# Shaping a minibinder against a rattlesnake ficolin-1-like protein

The target is a ficolin-1-like protein from Crotalus, the rattlesnakes, and the sequence used here may be just one domain of it.

Target sequence: MNLLLGSLLLAGVCSLGDATNIPVMANFDNQRIAKAWYPLLSIPTGQLRSVQFHPFQLVAQPNGNLKYRIRVTKNGRCGTEDVMLNKQSQPGDYVTSVPSTLRFVETDYNTYFIAYITRGSGNLDTFLALAGTQPNVTPALETKFRTVANSLGVTGGILHSVLLATC

The starting design is a 79-residue minibinder: QGPLRVGPDHYQIPASNDRDEAEQVEAGLRERYPATPIQLLPPMFVSLYRIRVRVPDAASAREIWRFIRRLLARIRARR

The two are predicted to dock like this:
């Protein structure tokens, strides 16, 4: 018998203390997510020290992996910087050597995705994020993000990104 | 803003959102602290390069953070 089955089975209580338990979406397809994205909205669940974000590309890799690619100036020339997203046992659950984790929560593949992002073992840069395929936030995207965040017990205020220009 | 502890003896310290500056910070740290394990971390969503260091305590991490801040000021003054 589990005392948590009764009136105490709240999402926050079942989320292992202060940690947010964010499930990965079902049936994630790394080919369909492979496009350019704008990180538009975030809700911190830990410390988030900046809302300055790069637009990025996801590039599909063999074995279900993804590559996170940004364009940066190096030695006065435009190039790319890549981070490999290594697929874990469930499709849509990723880790990097930075280290960080990225867990896809929900996407329609064409207009947005929502993901939960952590960085290292600390509570640094731990947040729920929405990325869009267009650089502008719309009321529909903000409503979608709030709705999904609420369903996950993520109740902080929504922060709007400052998108950095890319080369 | 300052060092963030990410393990028993590991800290992440903000460097720069500019790749060239971050590389110069890494080089300066390797010259000044040659025995300290140091790794330049690329950005991931947040547009910020960080330095991960292995040092015994927060005071050591803050010393490195102050050095990074001074080094960045010198780098930017040359521009």
């Amino acid at each position: 018998m589990n005392l948590l089955l009764g009136s105490l089975l709240l999402a926050g209580v079942c989320s292992l203390g202060d940690a947010t338990n964010i499930p990965v979406m079902a049936n994630f397809d790394n080919q369909r997510i492979a496009k350019a994205w704008y990180p538009l909205l975030s809700i911190p669940t830990g410390q988030l020290r900046s809302v300055q974000f790069h637009p990025f590309q996801l590039v599909a890799q063999p074995n279900g992996n993804l590559k996170y690619r940004i364009r940066v100036t190096k030695n006065g020339r435009c190039g790319t910087e890549d981070v490999m997203l290594n697929k874990q046992s469930q499709p849509g659950d990723y880790v990097t050597s930075v280290p960080s984790t990225l867990r896809f929560v929900e996407t329609d593949y064409n207009t947005y995705f929502i993901a939960y992002i952590t960085r290292g073992s600390g509570n640094l840069d731990t947040f729920l994020a929405l990325a869009g395929t267009q650089p502008n936030v719309t009321p529909a995207l903000e409503t979608k993000f709030r709705t999904v965040a609420n369903s996950l017990g993520v109740t902080g205020g929504i922060l709007h990104s400052v998108l950095l220009a890319t080369c | 803003q300052g060092p963030l502890r990410v393990g028993p003896d590991h800290y992440q310290i903000p460097a720069s959102n500019d790749r060239d500056e971050a590389e110069q910070v890494e080089a300066g740290l390797r010259e000044r602290y040659p025995a300290t394990p140091i790794q330049l971390l690329p950005p991931m969503f947040v547009s910020l390069y960080r330095i991960r260091v292995r040092v015994p305590d927060a005071a050591s991490a803050r010393e490195i953070w102050r050095f990074i801040r001074r080094l960045l000021a010198r780098i930017r003054a040359r521009r």

The site centres on target strands bearing aromatic and aliphatic side chains, including F56, Y68, V83, L85, L102 and I117. It also takes in charged residues such as K74, E81 and R119, along with several loops. The binder lays a loop, P42 to S47, against the hydrophobic patch, while its first helix and its strands make further contacts.

None of these binders has been made or tested, so every structure and binding effect here is a prediction. Each round applies one or more substitutions to the parent sequence, the best design so far, and is compared with it.

## The first helix and the central loop

Round 1 looks at R19H, and the predicted call is enhanced binding. R19, on the binder's first helix, forms a salt bridge with target E81 but sits near the positive charge of target K74. Histidine rests against K74 instead. That bridge is lost, as is one from binder E23 to K74, so relief of repulsion may matter more than either. R19H is carried forward.

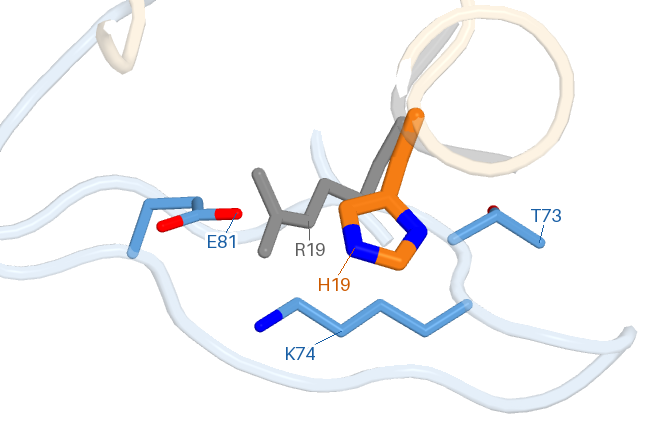
R19H beside target T73, K74 and E81, with the old side chain gray, the new one orange and target residues blue. In every panel, a dashed line is a polar contact in that particular model; the text follows the consensus of the predictions, so the two can differ.

Incorporating F45E in round 2 is expected to reduce affinity sharply. In the binder's central loop, F45 nestles among target F53, F56, Y68, L102, I117 and F127. With glutamate there, no reliable bound structure emerges, probably because burying a charge in such greasy surroundings is costly. The parent sequence stands.

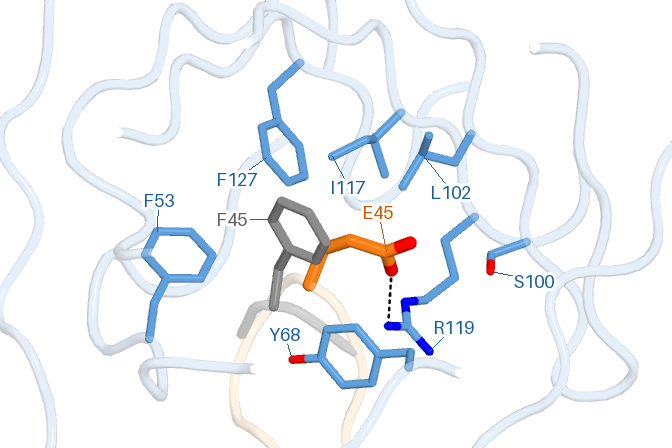
F45E among target F53, Y68, L102, I117 and F127.

In round 3, V46T seems to enhance modelled affinity. Valine lies against target F53 and D125, whereas threonine only grazes Q52, F53, H54 and R119. Elsewhere, binder R5 gains a backbone hydrogen bond with target S121, though binder R50 loses its salt bridge to D125. A similarly sized but more polar side chain may suit this partly polar spot. V46T joins the parent sequence.

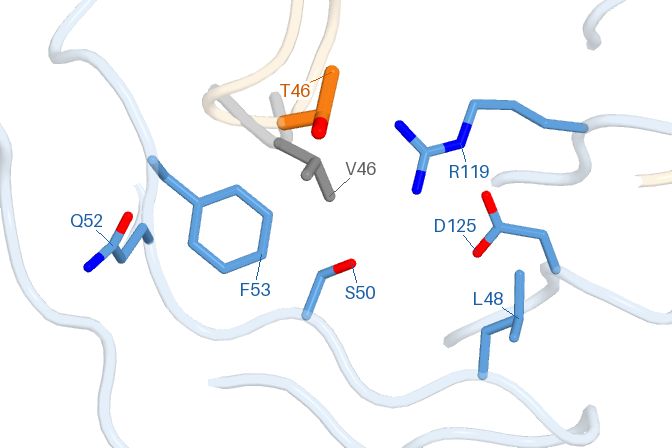
V46T near target Q52, F53, R119 and D125.

After D20E in round 4, the binder is predicted to show a large loss in affinity. D20, on the helix, hydrogen-bonds to the backbone of target N75, while glutamate merely brushes T73, N75 and G76. The charge is unchanged, which suggests that the extra carbon spoils the bond's geometry. D20 stays.

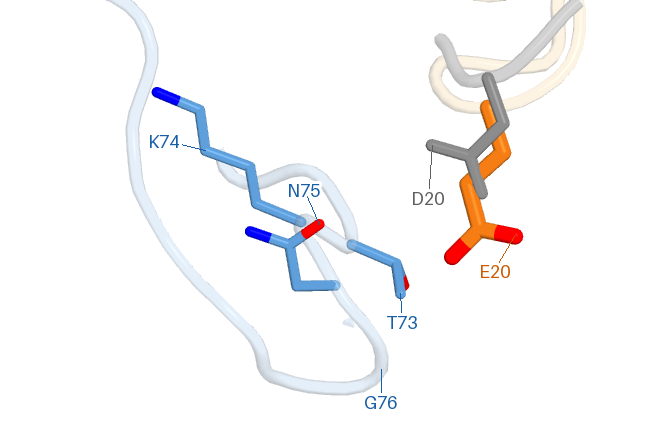
D20E beside target T73, K74, N75 and G76.

## The binder's strands and the polar rim

Round 5 turns to L4D, with a predicted call of little change in binding. On the binder's first strand, leucine contacts target L124 and D125. Aspartate keeps L124 and adds a salt bridge to target R49, but the backbone bond between binder R5 and target S121 goes. Gains and losses may simply cancel, and L4D is not adopted.

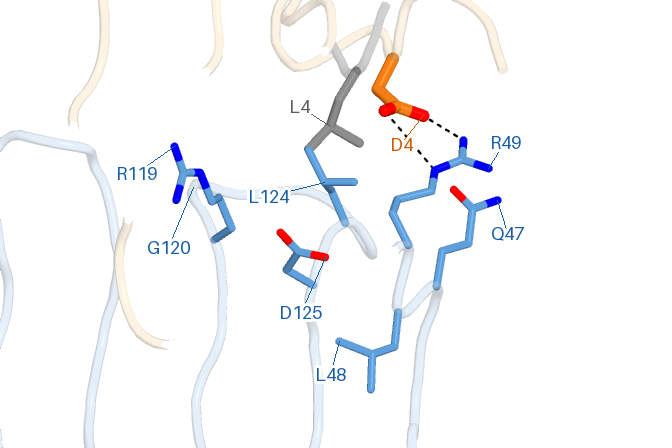
L4D near target R49, R119, L124 and D125.

Incorporating Y49V in round 6 is computed to cut affinity severely. Y49, on the binder's fourth strand, both leans on target E81 and hydrogen-bonds to it. The valine variant cannot be placed on the target with confidence, plausibly because it lacks tyrosine's reach and hydroxyl. Y49 is retained.

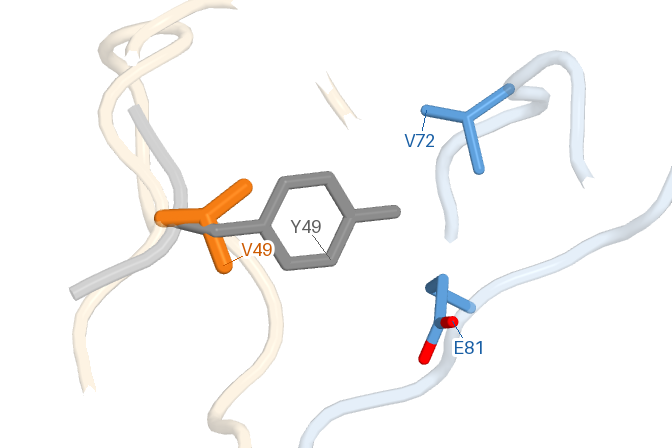
Y49V with target V72 and E81.

In round 7, T46L seems to diminish predicted affinity greatly. Threonine's light touches give way to leucine pressing on target F53. The binder shifts on the target, losing the backbone bond from its R5 to target S121 and the contact from its P42 to target E81. Since threonine also beats valine, this position appears to prefer something small and polar. T46 remains.

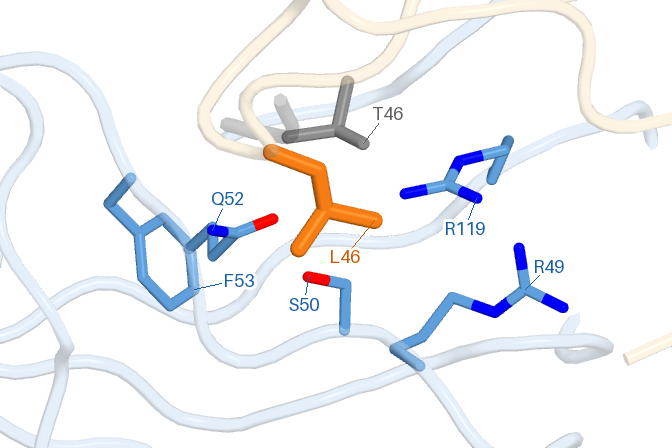
T46L near target S50, Q52, F53 and R119.

After D20G in round 8, expected affinity falls far below that of the parent sequence. Glycine has no side chain to bond with the backbone of target N75 and makes no lasting contact. Binder R50 regains its salt bridge to target D125, evidently without compensating. As with glutamate, the missing N75 bond is a likely cause, and D20 is kept.

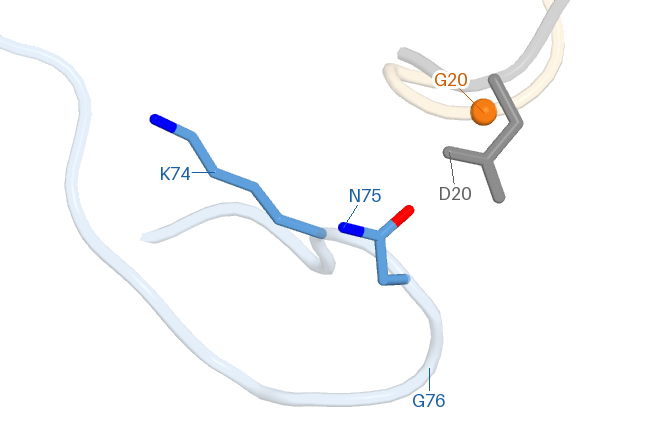
D20G beside target K74, N75 and G76.

## The hydrophobic patch and its edge

Round 9 combines R5N/D20N/M44V, and the predicted call is reduced binding. Binder N5 still has a backbone hydrogen bond to target S121, and binder N20 preserves the bond to target N75. At position 44, methionine reaches target Y68, V83, L85 and T96, but valine reaches only Y68 and V83. Thinner packing could explain the loss, although no substitution is isolated. All three are dropped.

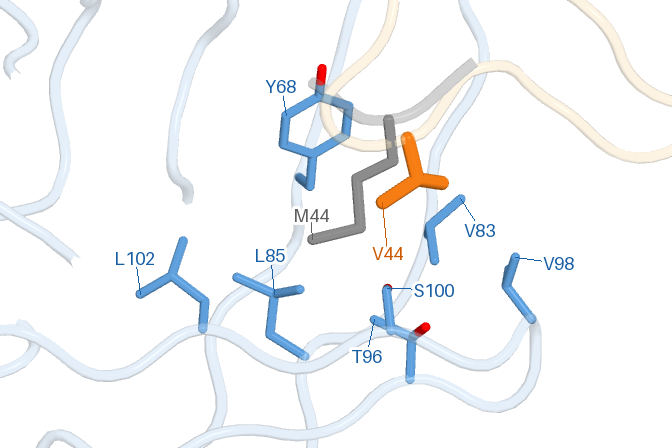
M44V among target Y68, V83, L85 and T96.

Incorporating F45E again in round 10, now alongside T46, is still predicted to reduce affinity drastically. Phenylalanine contacts target F56, Y68, L102 and I117 in this parent sequence, while glutamate again yields no dependable complex. The patch seems no more tolerant of charge than before, so F45 stays.

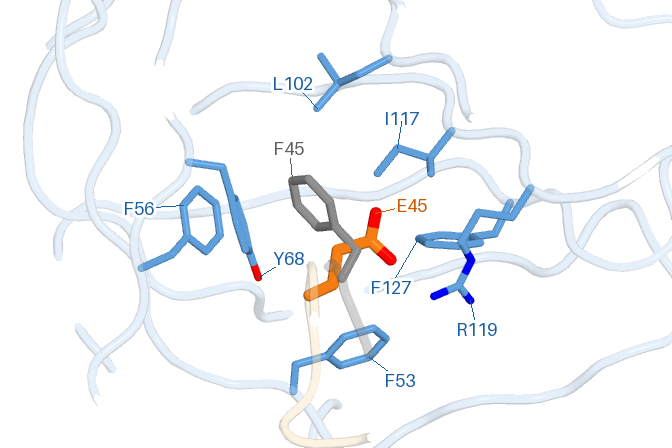
F45E laid onto the parent sequence's pose, among target F56, Y68, L102 and I117.

In round 11, Q12V appears to enhance computed affinity. Glutamine, on the binder's second strand, hydrogen-bonds to the backbone of target V98, whereas valine just skims V98 and P99. Binder P42 and M44 now both settle against V98, though binder F45 loses touch with target F56. The benefit may be indirect, as valine's own contacts hardly explain it. Q12V is carried forward.

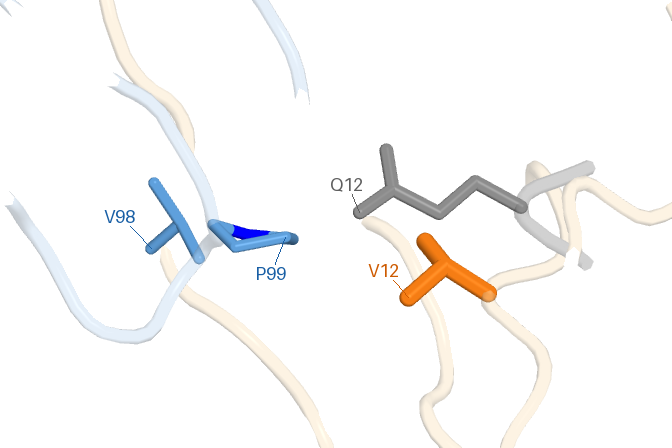
Q12V next to target V98 and P99.

## The N-terminus

After G2R in round 12, the binder is predicted to be about level with the parent sequence in affinity. Neither glycine nor arginine holds a contact with the target, so the added charge probably has nothing to act on. The parent sequence is unchanged.

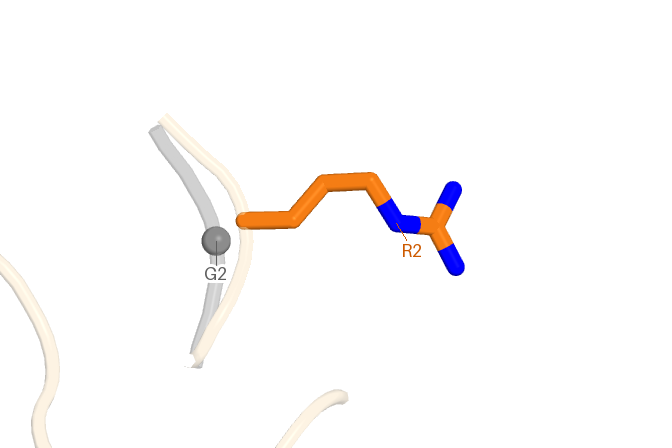
G2R, with no target residue close enough to be drawn.

## Along the central loop

Round 13 looks at F45P, and the predicted call is weaker binding. Proline touches target I117, D125 and F127, but gives up phenylalanine's contacts with F53, Y68 and L102 and the backbone hydrogen bonds to H54 and Y68. Its nonpolar ring may explain why it fares less badly than glutamate, yet it is small and has no backbone NH to donate. It is not kept.

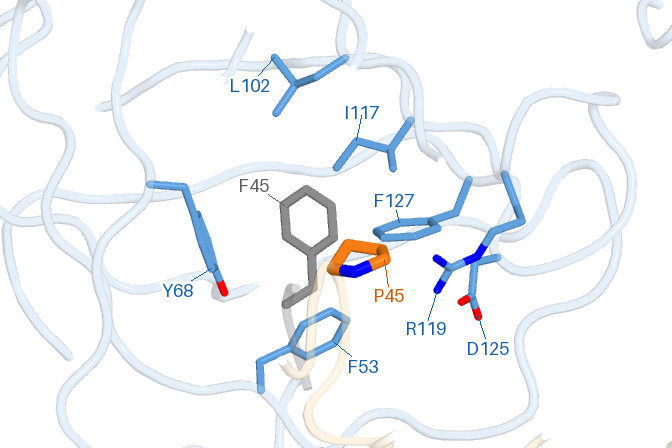
F45P among target Y68, L102, I117, D125 and F127.

Incorporating F45D in round 14 is expected to lower affinity steeply. Where phenylalanine sits against target F53, Y68, L102 and I117, aspartate leaves no credible binding arrangement. Both acids behave alike, supporting the inference that this patch resists a buried negative charge. F45 remains.

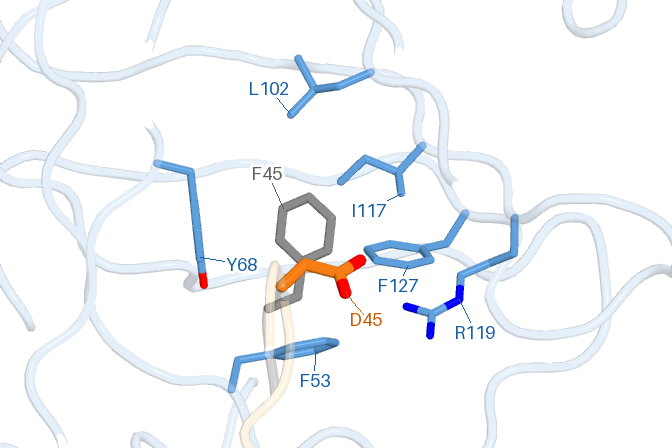
F45D laid onto the parent sequence's pose, among target F53, Y68, L102 and I117.

In round 15, E26A/M44F/R52A seems to enhance predicted affinity. Binder F44 keeps methionine's contacts with target Y68, V83, L85, T96 and V98 and extends to S100 and L102. Its neighbour F45 picks up target P39, F56 and F113. Binder position 26 has no lasting contact either way, and R52A removes a hydrogen bond to the backbone of target S97. Fuller hydrophobic packing is a plausible reason, but the credit belongs to the set, and all three enter the parent sequence.

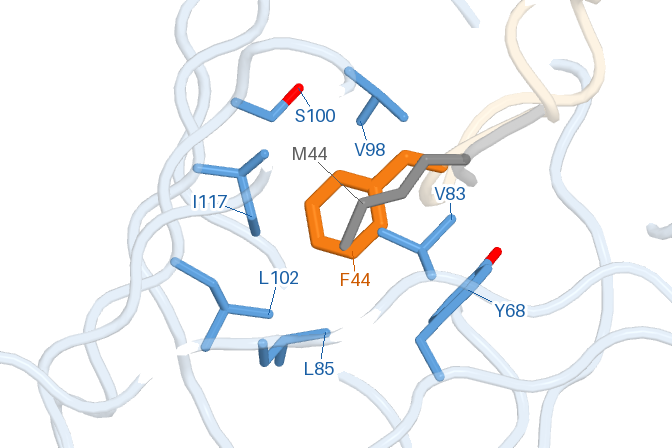
M44F among target Y68, V83, L85, V98, S100 and L102.

After S47L in round 16, the binder shows a modelled loss in affinity. Serine pairs its backbone with that of target Q52 and lies against Q52 and L164. Leucine touches target H54 and L164 but loses that pairing, and binder F45 loses its backbone bond to H54 and its contacts with target P39 and F113. The added bulk may unseat the loop. S47 stays.

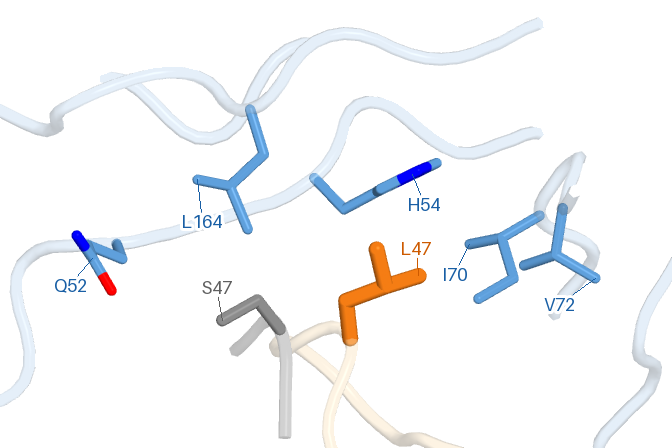
S47L near target Q52, H54 and L164.

Round 17 brings R5E/D20E/F45H, and the predicted call is much weaker binding. In the parent sequence, binder R5 and D20 hydrogen-bond to target S121 and N75 respectively, while binder F45 sits in the hydrophobic patch. The variant has no trustworthy bound structure. D20E has already fared badly alone, and histidine is more polar than phenylalanine, but their shares and that of R5E cannot be separated. None is kept.

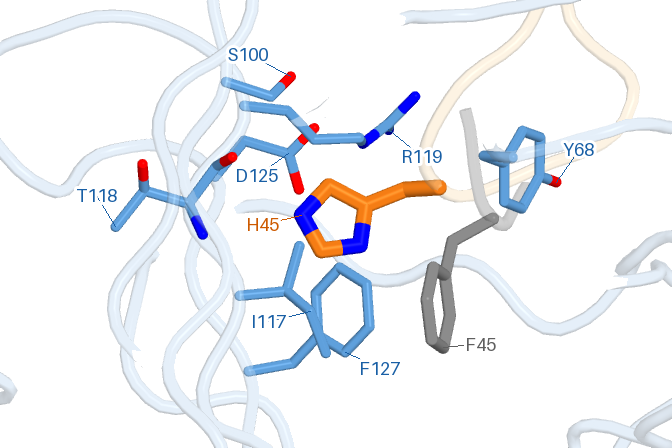
F45H laid onto the parent sequence's pose, near target Y68, I117, R119 and F127.

## The whole interface

The best design carries Q12V/R19H/E26A/M44F/V46T/R52A and is predicted to bind far better than the starting design.

Final sequence: QGPLRVGPDHYVIPASNDHDEAEQVAAGLRERYPATPIQLLPPFFTSLYRIAVRVPDAASAREIWRFIRRLLARIRARR

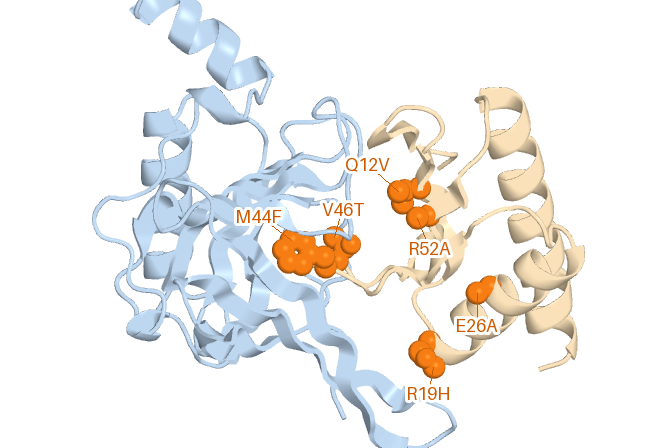
The final complex, with the target pale blue, the binder pale orange and side chains that differ from the start as orange spheres.

The predictions favor a binder whose loop covers the target's hydrophobic patch with large nonpolar side chains. Phenylalanine at binder position 45 beats every replacement tried. A second at 44 packs broadly, though its support comes from a combined substitution. The next positions appear to need small polar residues: T46, which in the final design hydrogen-bonds to target R119, and S47, whose backbone pairs with target Q52.

Around that loop, the predictions favor binder D20 for the backbone of target N75, binder Y49 for target E81, histidine over arginine at 19 beside target K74, and valine over glutamine at 12 near target V98. They argue against acids or proline at 45, leucine at 46 or 47, valine at 49, and lengthening or removing the side chain at 20.